The starting design is a 76-residue helical minibinder that rests its first and third helices against a DUF6894 domain-containing protein from Hyphomicrobiales. All structures and binding effects described here are computed, not measured.

Target sequence: MPRFHFNVHDGYSKSDHEGTELPDWKAARTEAIRLAGMLILDEAERIAREPDWHMDVADERGLILFRLDLTIVEAPVTQGWR

Starting design: SANEVFQLLRKYLRRKLGGIDEEKERFIERLVELFRSLLRAEGIDEDDEEKAMALLRRQRKRFQRRIKRFLERQQQ

This is the structural model for those sequences.
């Protein structure tokens, strides 16, 4: 089974050295979303303050297959509400 | 082949602990076994990913509290 590495970039340790054996890249995408959901839920207030959060999913060659990005886009009307 | 939910749990715990050392790995395995015992107590098959994932979400705060307590003890 192919092995995938789930590298989260949020200012802490970023490397998934162990990786996970999954049947295919579609399974890796589901796993990435599940992991992201748990981490985002835990860290919602910190991410809201510093919203640069993303995850790169790589294969055993180190090739990045896809990236999950969390983006908060504020409408112009909210400028100055801070 | 390990259940995908258990591998997800290990990845989550390693990320939350912020590094790898022998003590942290032992702690991770204790929490994984706790999760396994919770699955058994509710009669959830380890291969039932939907139910196992639902249990993991319900137990998330328990894991967070244990991680926080563990990290606080290491700083003393």
């Amino acid at each position: 089974m192919p092995r995938f590495h789930f590298n989260v970039h949020d200012g802490y340790s970023k490397s998934d050295h162990e990786g996970t054996e999954l049947p295919d890249w579609k399974a890796a995408r589901t796993e990435a979303i599940r992991l992201a959901g748990m981490l985002i839920l835990d860290e919602a207030e910190r991410i809201a303050r510093e919203p640069d959060w993303h995850m790169d999913v790589a294969d055993e060659r180190g090739l990045i297959l896809f990236r999950l990005d969390l983006t908060i886009v504020e409408a112009p009307v909210t400028q100055g509400w801070r | 082949s390990a259940n995908e939910v258990f591998q997800l749990l290990r990845k989550y715990l390693r990320r939350k602990l912020g590094g790898i050392d022998e003590e942290k790995e032992r702690f991770i395995e204790r929490l994984v076994e706790l999760f396994r015992s919770l699955l058994r107590a509710e009669g959830i098959d380890e291969d039932d990913e939907e139910k196992a994932m639902a249990l993991l979400r319900r137990q998330r705060k328990r894991f967070q509290r244990r991680i926080k307590r563990f990290l606080e003890r290491q700083q003393q």

On binder helix 1, Leu8 and Tyr12 cover a hydrophobic patch formed by target Leu35, Met38 and Leu39, while Lys11, Arg14, Arg15 and Lys16 pair with surrounding acidic groups. Helix 3 runs from target Arg34 to target Asp42. Below, residues belong to the binder unless marked as the target's.

The first step, Arg60→Tyr, is computed to be unfavorable, so the starting design remains the current lead. This helix 3 arginine lies against target Leu41 and forms a salt bridge with target Asp42. Losing its charge may explain the result, but the variant cannot be placed reliably.

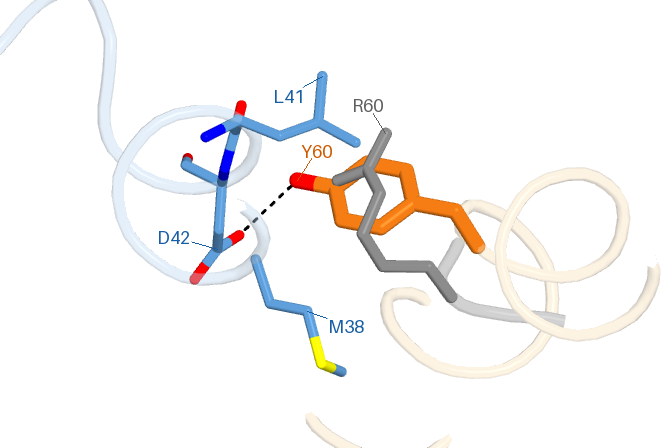
Arg60→Tyr beside target Met38, Leu41 and Asp42, with the old side chain gray, the new one orange and target residues blue. The close-ups each come from a single predicted structure, whose polar contacts are dashed; the description keeps to bonds found in a majority of the models.

Met53→His/Gln64→Arg is predicted to be advantageous and becomes the current lead. On helix 3, His53 keeps methionine's contact with target Arg34. Gln64 already hydrogen-bonds to target Asp42, but arginine offers both a salt bridge and a bond to its backbone, a plausible gain that is not tested alone. Elsewhere, Lys11 switches its salt bridge from target Glu31 to target Asp16, and Glu49 releases target Arg34.

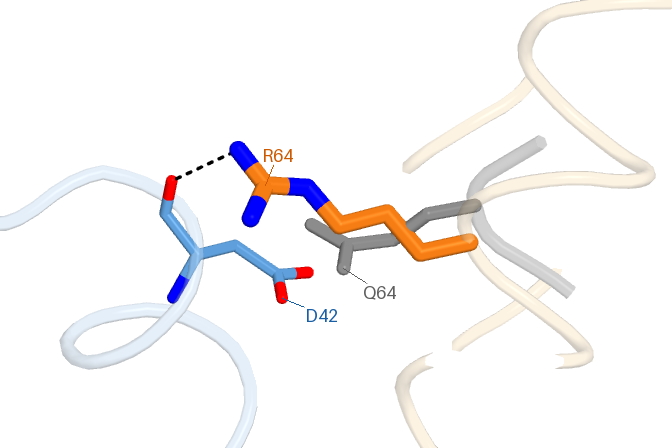
Gln64→Arg beside target Asp42.

Leu8→Glu/Arg14→Ala is predicted to be severely damaging and is discarded. Leu8 nestles against target Leu35 and Met38, whereas Arg14 only grazes target Glu18. No dependable binding arrangement emerges, but the cost of burying a carboxylate in that hydrophobic patch is the likelier cause.

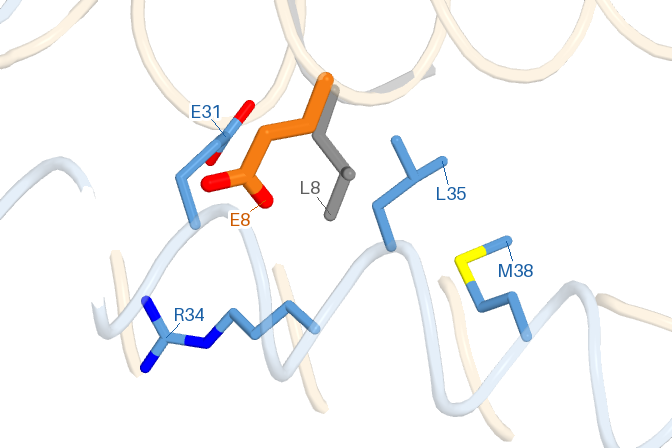
Leu8→Glu, overlaid on the earlier design's pose, with target Glu31, Arg34, Leu35 and Met38.

For Glu50→Asp/Leu56→Phe, the computed effect is unfavorable, and neither edit is kept. Previously unengaged, position 50 gains a salt bridge to target Arg34. Phe56 meets target Met38 as leucine does, but Arg60 loses its own contact there, suggesting that the ring crowds its neighbor.

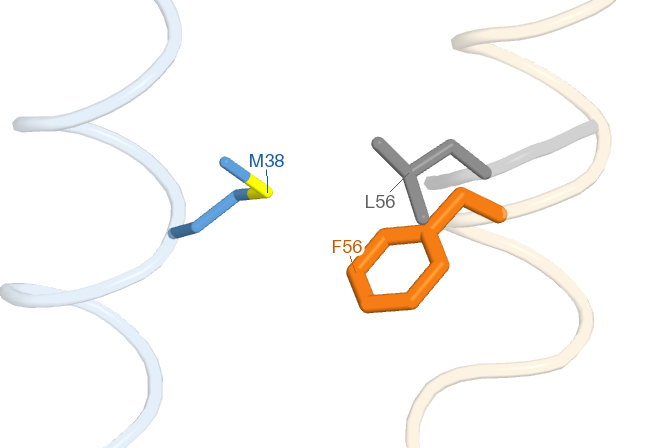
Leu56→Phe beside target Met38.

Lys11→Arg/Leu56→Ile is predicted to be damaging, leaving the current lead in place. Arg11 still reaches target Phe6 and Thr20, but leaves target Leu35 and pairs with target Glu31 instead of target Asp16. Ile56 preserves the contact with target Met38, so the rearrangement around the broader arginine head seems more likely responsible.

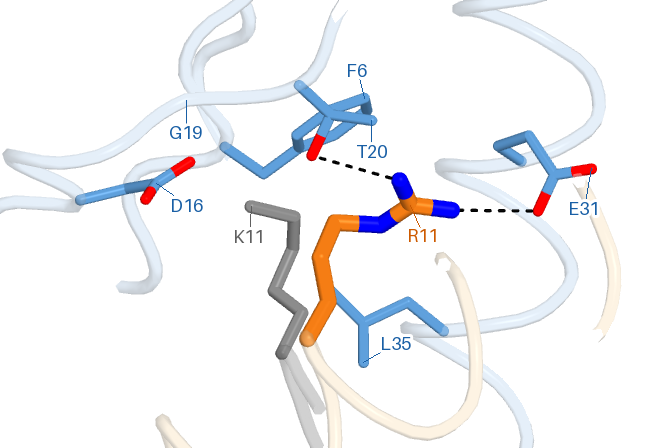
Lys11→Arg among target Phe6, Asp16, Thr20, Glu31 and Leu35.

Gln7→Ser/Arg14→Lys/Leu56→Val is predicted to be tolerated, with essentially no change, and is not carried forward. Ser7 hydrogen-bonds to target Thr20 where glutamine rests against it, Lys14 turns a glancing contact with target Glu18 into a salt bridge, and Val56 still meets target Met38. Each edit preserves its position's chemical character, which may explain the neutral result.

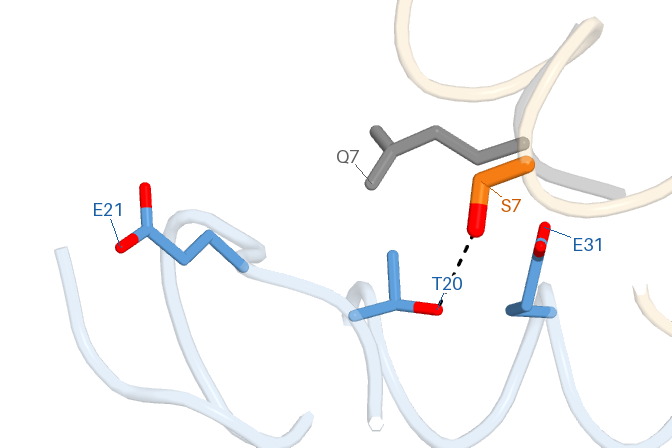
Gln7→Ser near target Thr20, Glu21 and Glu31.

Gln7→Tyr/Arg64→His is computed to be unfavorable and is dropped. Tyr7 retains the contact with target Thr20. His64 still touches target Asp42, but this shorter, mostly neutral side chain forms neither the salt bridge nor the backbone hydrogen bond, probably the main cost.

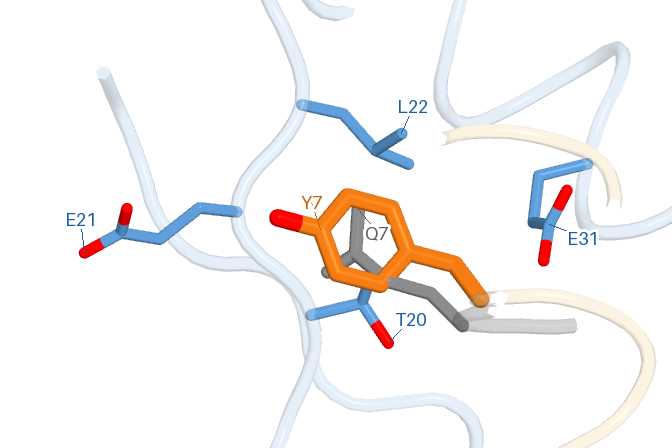
Gln7→Tyr near target Thr20, Glu21, Leu22 and Glu31.

The predicted effect of Lys11→Trp is damaging, so lysine stays. The indole reaches additional hydrophobic surface at target Val8 and Leu39, but replaces the salt bridge to target Asp16 with a hydrogen bond. Arg15 and Arg64 also lose bonds to the target backbone. The added bulk apparently cannot repay these polar losses.

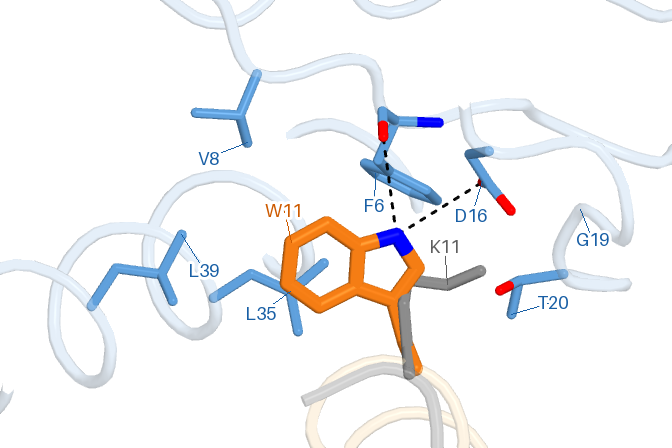
Lys11→Trp among target Phe6, Val8, Asp16, Leu35 and Leu39.

Glu4→Gln/Tyr12→Phe/Arg60→Ile is computed to be unfavorable and is set aside. Gln4 has only a loose version of glutamate's contact with target Leu22. Phe12 and Ile60 preserve the hydrophobic contacts but give up, respectively, a hydrogen bond and a salt bridge to target Asp42. This again suggests that the carboxylate needs polar partners, although no edit is isolated.

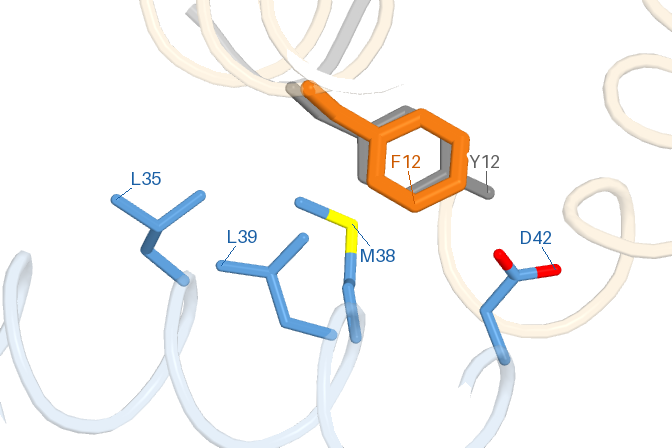
Tyr12→Phe beside target Leu35, Met38, Leu39 and Asp42.

Glu4→Pro/Arg15→His is computed to be favorable, and both edits enter the current lead. Pro4, near the start of helix 1 where proline is readily accommodated, keeps target Leu22 and adds target Glu31 while removing a negative charge near it. His15 retains contact with target Val8 and Leu39 and forms a backbone hydrogen bond with target Lys14, but loses arginine's hydrogen bonds and its salt bridge to target Asp10. Lys11 also gains a bond to the backbone of target Gly19. Either edit could supply the benefit.

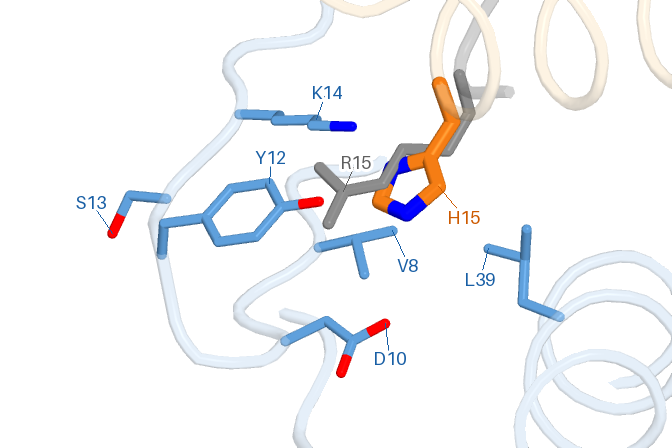
Arg15→His near target Val8, Asp10, Tyr12, Lys14 and Leu39.

Glu49→Asp is predicted to be advantageous and is adopted. The glutamate has no stable partner, whereas aspartate forms a salt bridge with target Arg34. The shorter, less flexible side chain may position its charge well enough to outweigh its proximity to the like-charged target Glu31.

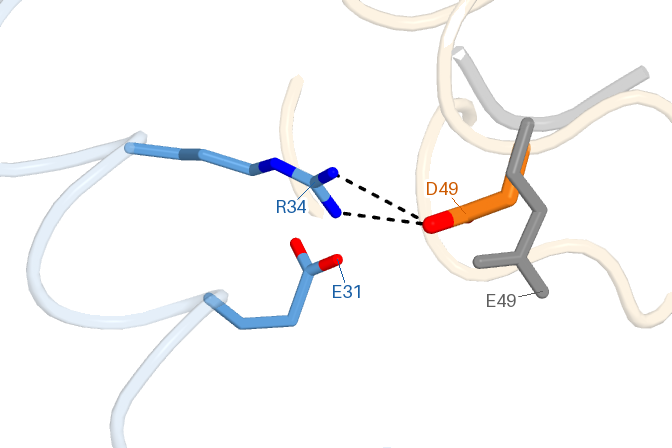
Glu49→Asp beside target Glu31 and Arg34.

Lys16→Glu/Leu56→Lys/Arg57→Glu is computed to be strongly unfavorable and is rejected. Lys16 bridges target Asp42 and Glu43, so reversing its charge turns attraction into repulsion, probably the dominant penalty. Lys56 maintains contact with target Met38, which Glu57 only brushes, and Lys11 loses target Leu35. Any relief from removing Arg57 near target Arg34 appears insufficient.

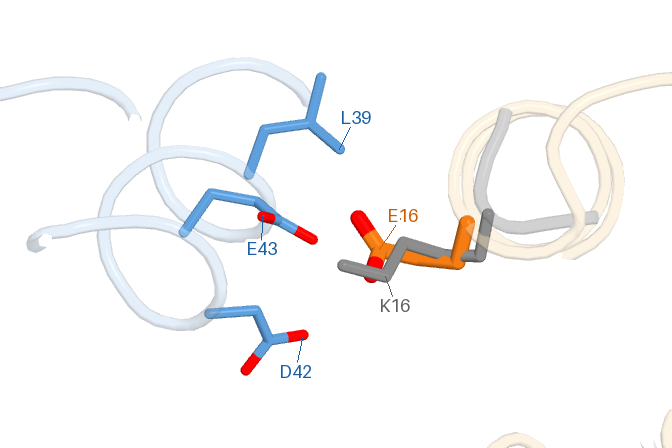
Lys16→Glu beside target Leu39, Asp42 and Glu43.

With Asp21→Asn/Leu31→Gln/Ala52→Ser, the computed outcome is favorable, and all three join the current lead. They lie in a loop, helix 2 and helix 3, respectively. None engages the target consistently before or after, so the contacts do not explain the gain.

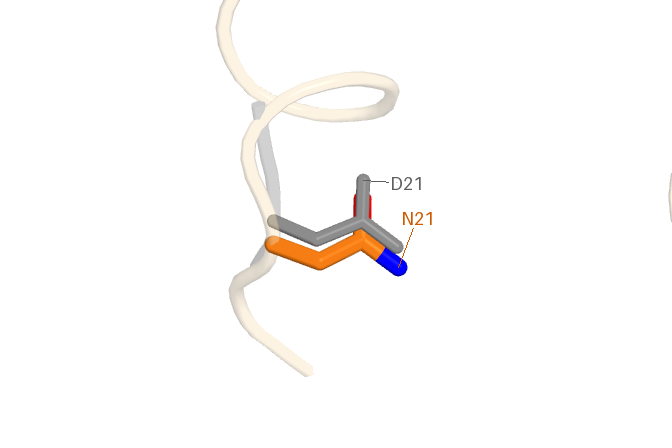
Asp21→Asn, with no target residue close enough to be drawn.

His53→Tyr is predicted to be damaging, and histidine is retained. It hydrogen-bonds to both target Glu31 and target Arg34, while tyrosine touches both but bonds only to the glutamate. Asp49 also loses its salt bridge, suggesting that the larger ring disrupts a compact polar network.

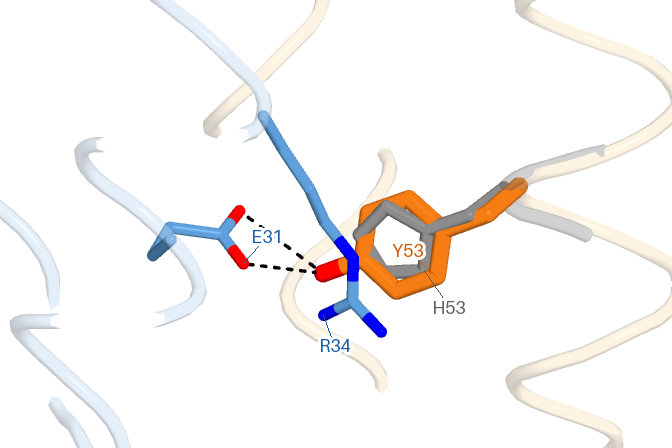
His53→Tyr beside target Glu31 and Arg34.

Lys11→Glu/His15→Gln/His53→Asp is predicted to be highly damaging, and the current lead stands. The variant has no trustworthy placement, so its contacts are unknown. In the earlier arrangement, Glu11 would face target Asp16 and Asp53 would face target Glu31, making repulsion a reasonable explanation. The His15 ring is also removed from target Val8 and Leu39.

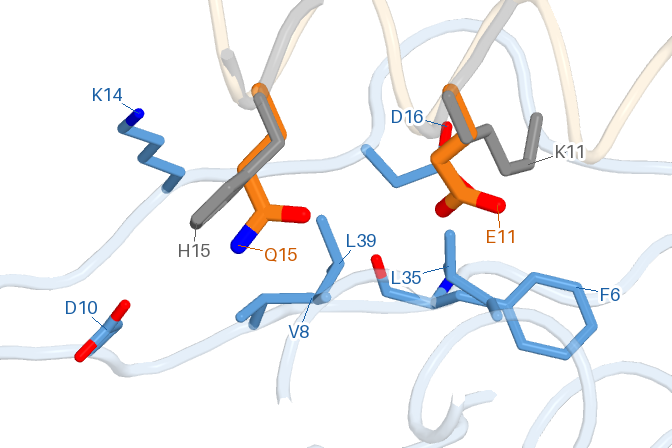
Lys11→Glu/His15→Gln, overlaid on the earlier design's pose, with target Phe6, Val8, Asp16, Leu35 and Leu39.

Asp49→Ala is computed to be unfavorable and is not kept. Alanine loses the salt bridge to target Arg34 and finds no replacement. Together with the glutamate comparison, this suggests that position 49 contributes when its carboxylate actually engages that arginine.

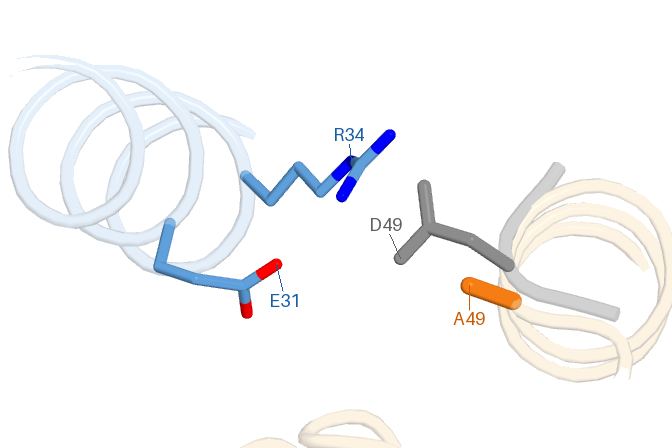
Asp49→Ala beside target Glu31 and Arg34.

For Arg14→Gly/Arg60→Trp, the computed result is strongly unfavorable, and both edits are discarded. Gly14 makes a backbone hydrogen bond with target Lys14, and Trp60 still lies against target Met38 and Leu41, but their former salt bridges to target Glu18 and Asp42 disappear. Gln7 and Arg64 lose hydrogen bonds to the same two residues. Glycine may compound these losses by loosening helix 1.

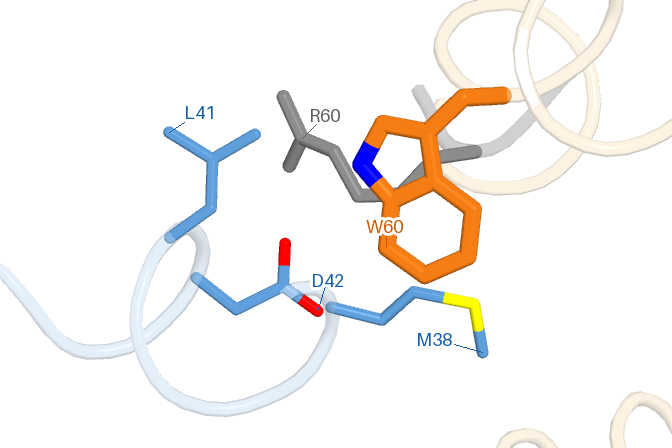
Arg60→Trp beside target Met38, Leu41 and Asp42.

The best design overall carries Glu4→Pro/Arg15→His/Asp21→Asn/Leu31→Gln/Glu49→Asp/Ala52→Ser/Met53→His/Gln64→Arg. It is computed to be far more favorable than the start, with a confidently predicted interface.

Final design: SANPVFQLLRKYLRHKLGGINEEKERFIERQVELFRSLLRAEGIDEDDDEKSHALLRRQRKRFRRRIKRFLERQQQ

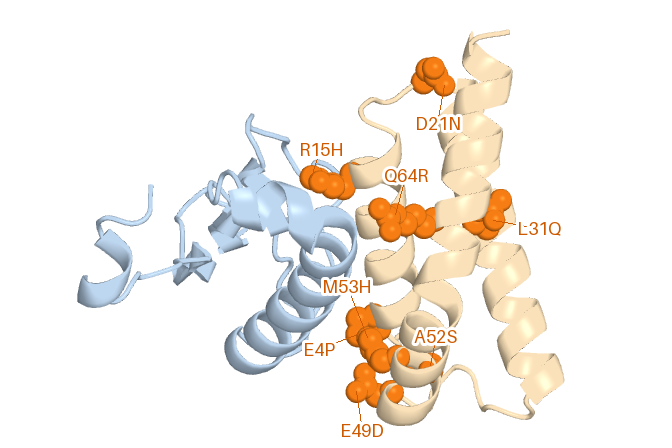
The final complex, with the target pale blue, the binder pale orange and side chains that differ from the start as orange spheres.

The predictions favor a hydrophobic center bordered by matched charges. Leu8, Tyr12 and a modest aliphatic residue at position 56 cover target Leu35, Met38 and Leu39. Target Asp42 is best surrounded by the Tyr12 hydroxyl and the positive charges of Lys16, Arg60 and Arg64. Position 11 favors lysine, which combines contact with target Phe6 and Leu35 with a salt bridge to target Asp16, and position 14 accepts arginine or lysine opposite target Glu18. Around target Arg34, the preference is for compact polar partners, Asp49 and His53. Pro4 and His15 are favored as a pair, and Asn21, Gln31 and Ser52 as a group.

The predictions argue against bulky aromatics at positions 11, 53 and 60. Less directly, combined edits caution against acids at positions 8, 11, 16 and 53, phenylalanine at 56, glycine at 14, and trading any polar partner of target Asp42 for hydrophobic contact alone.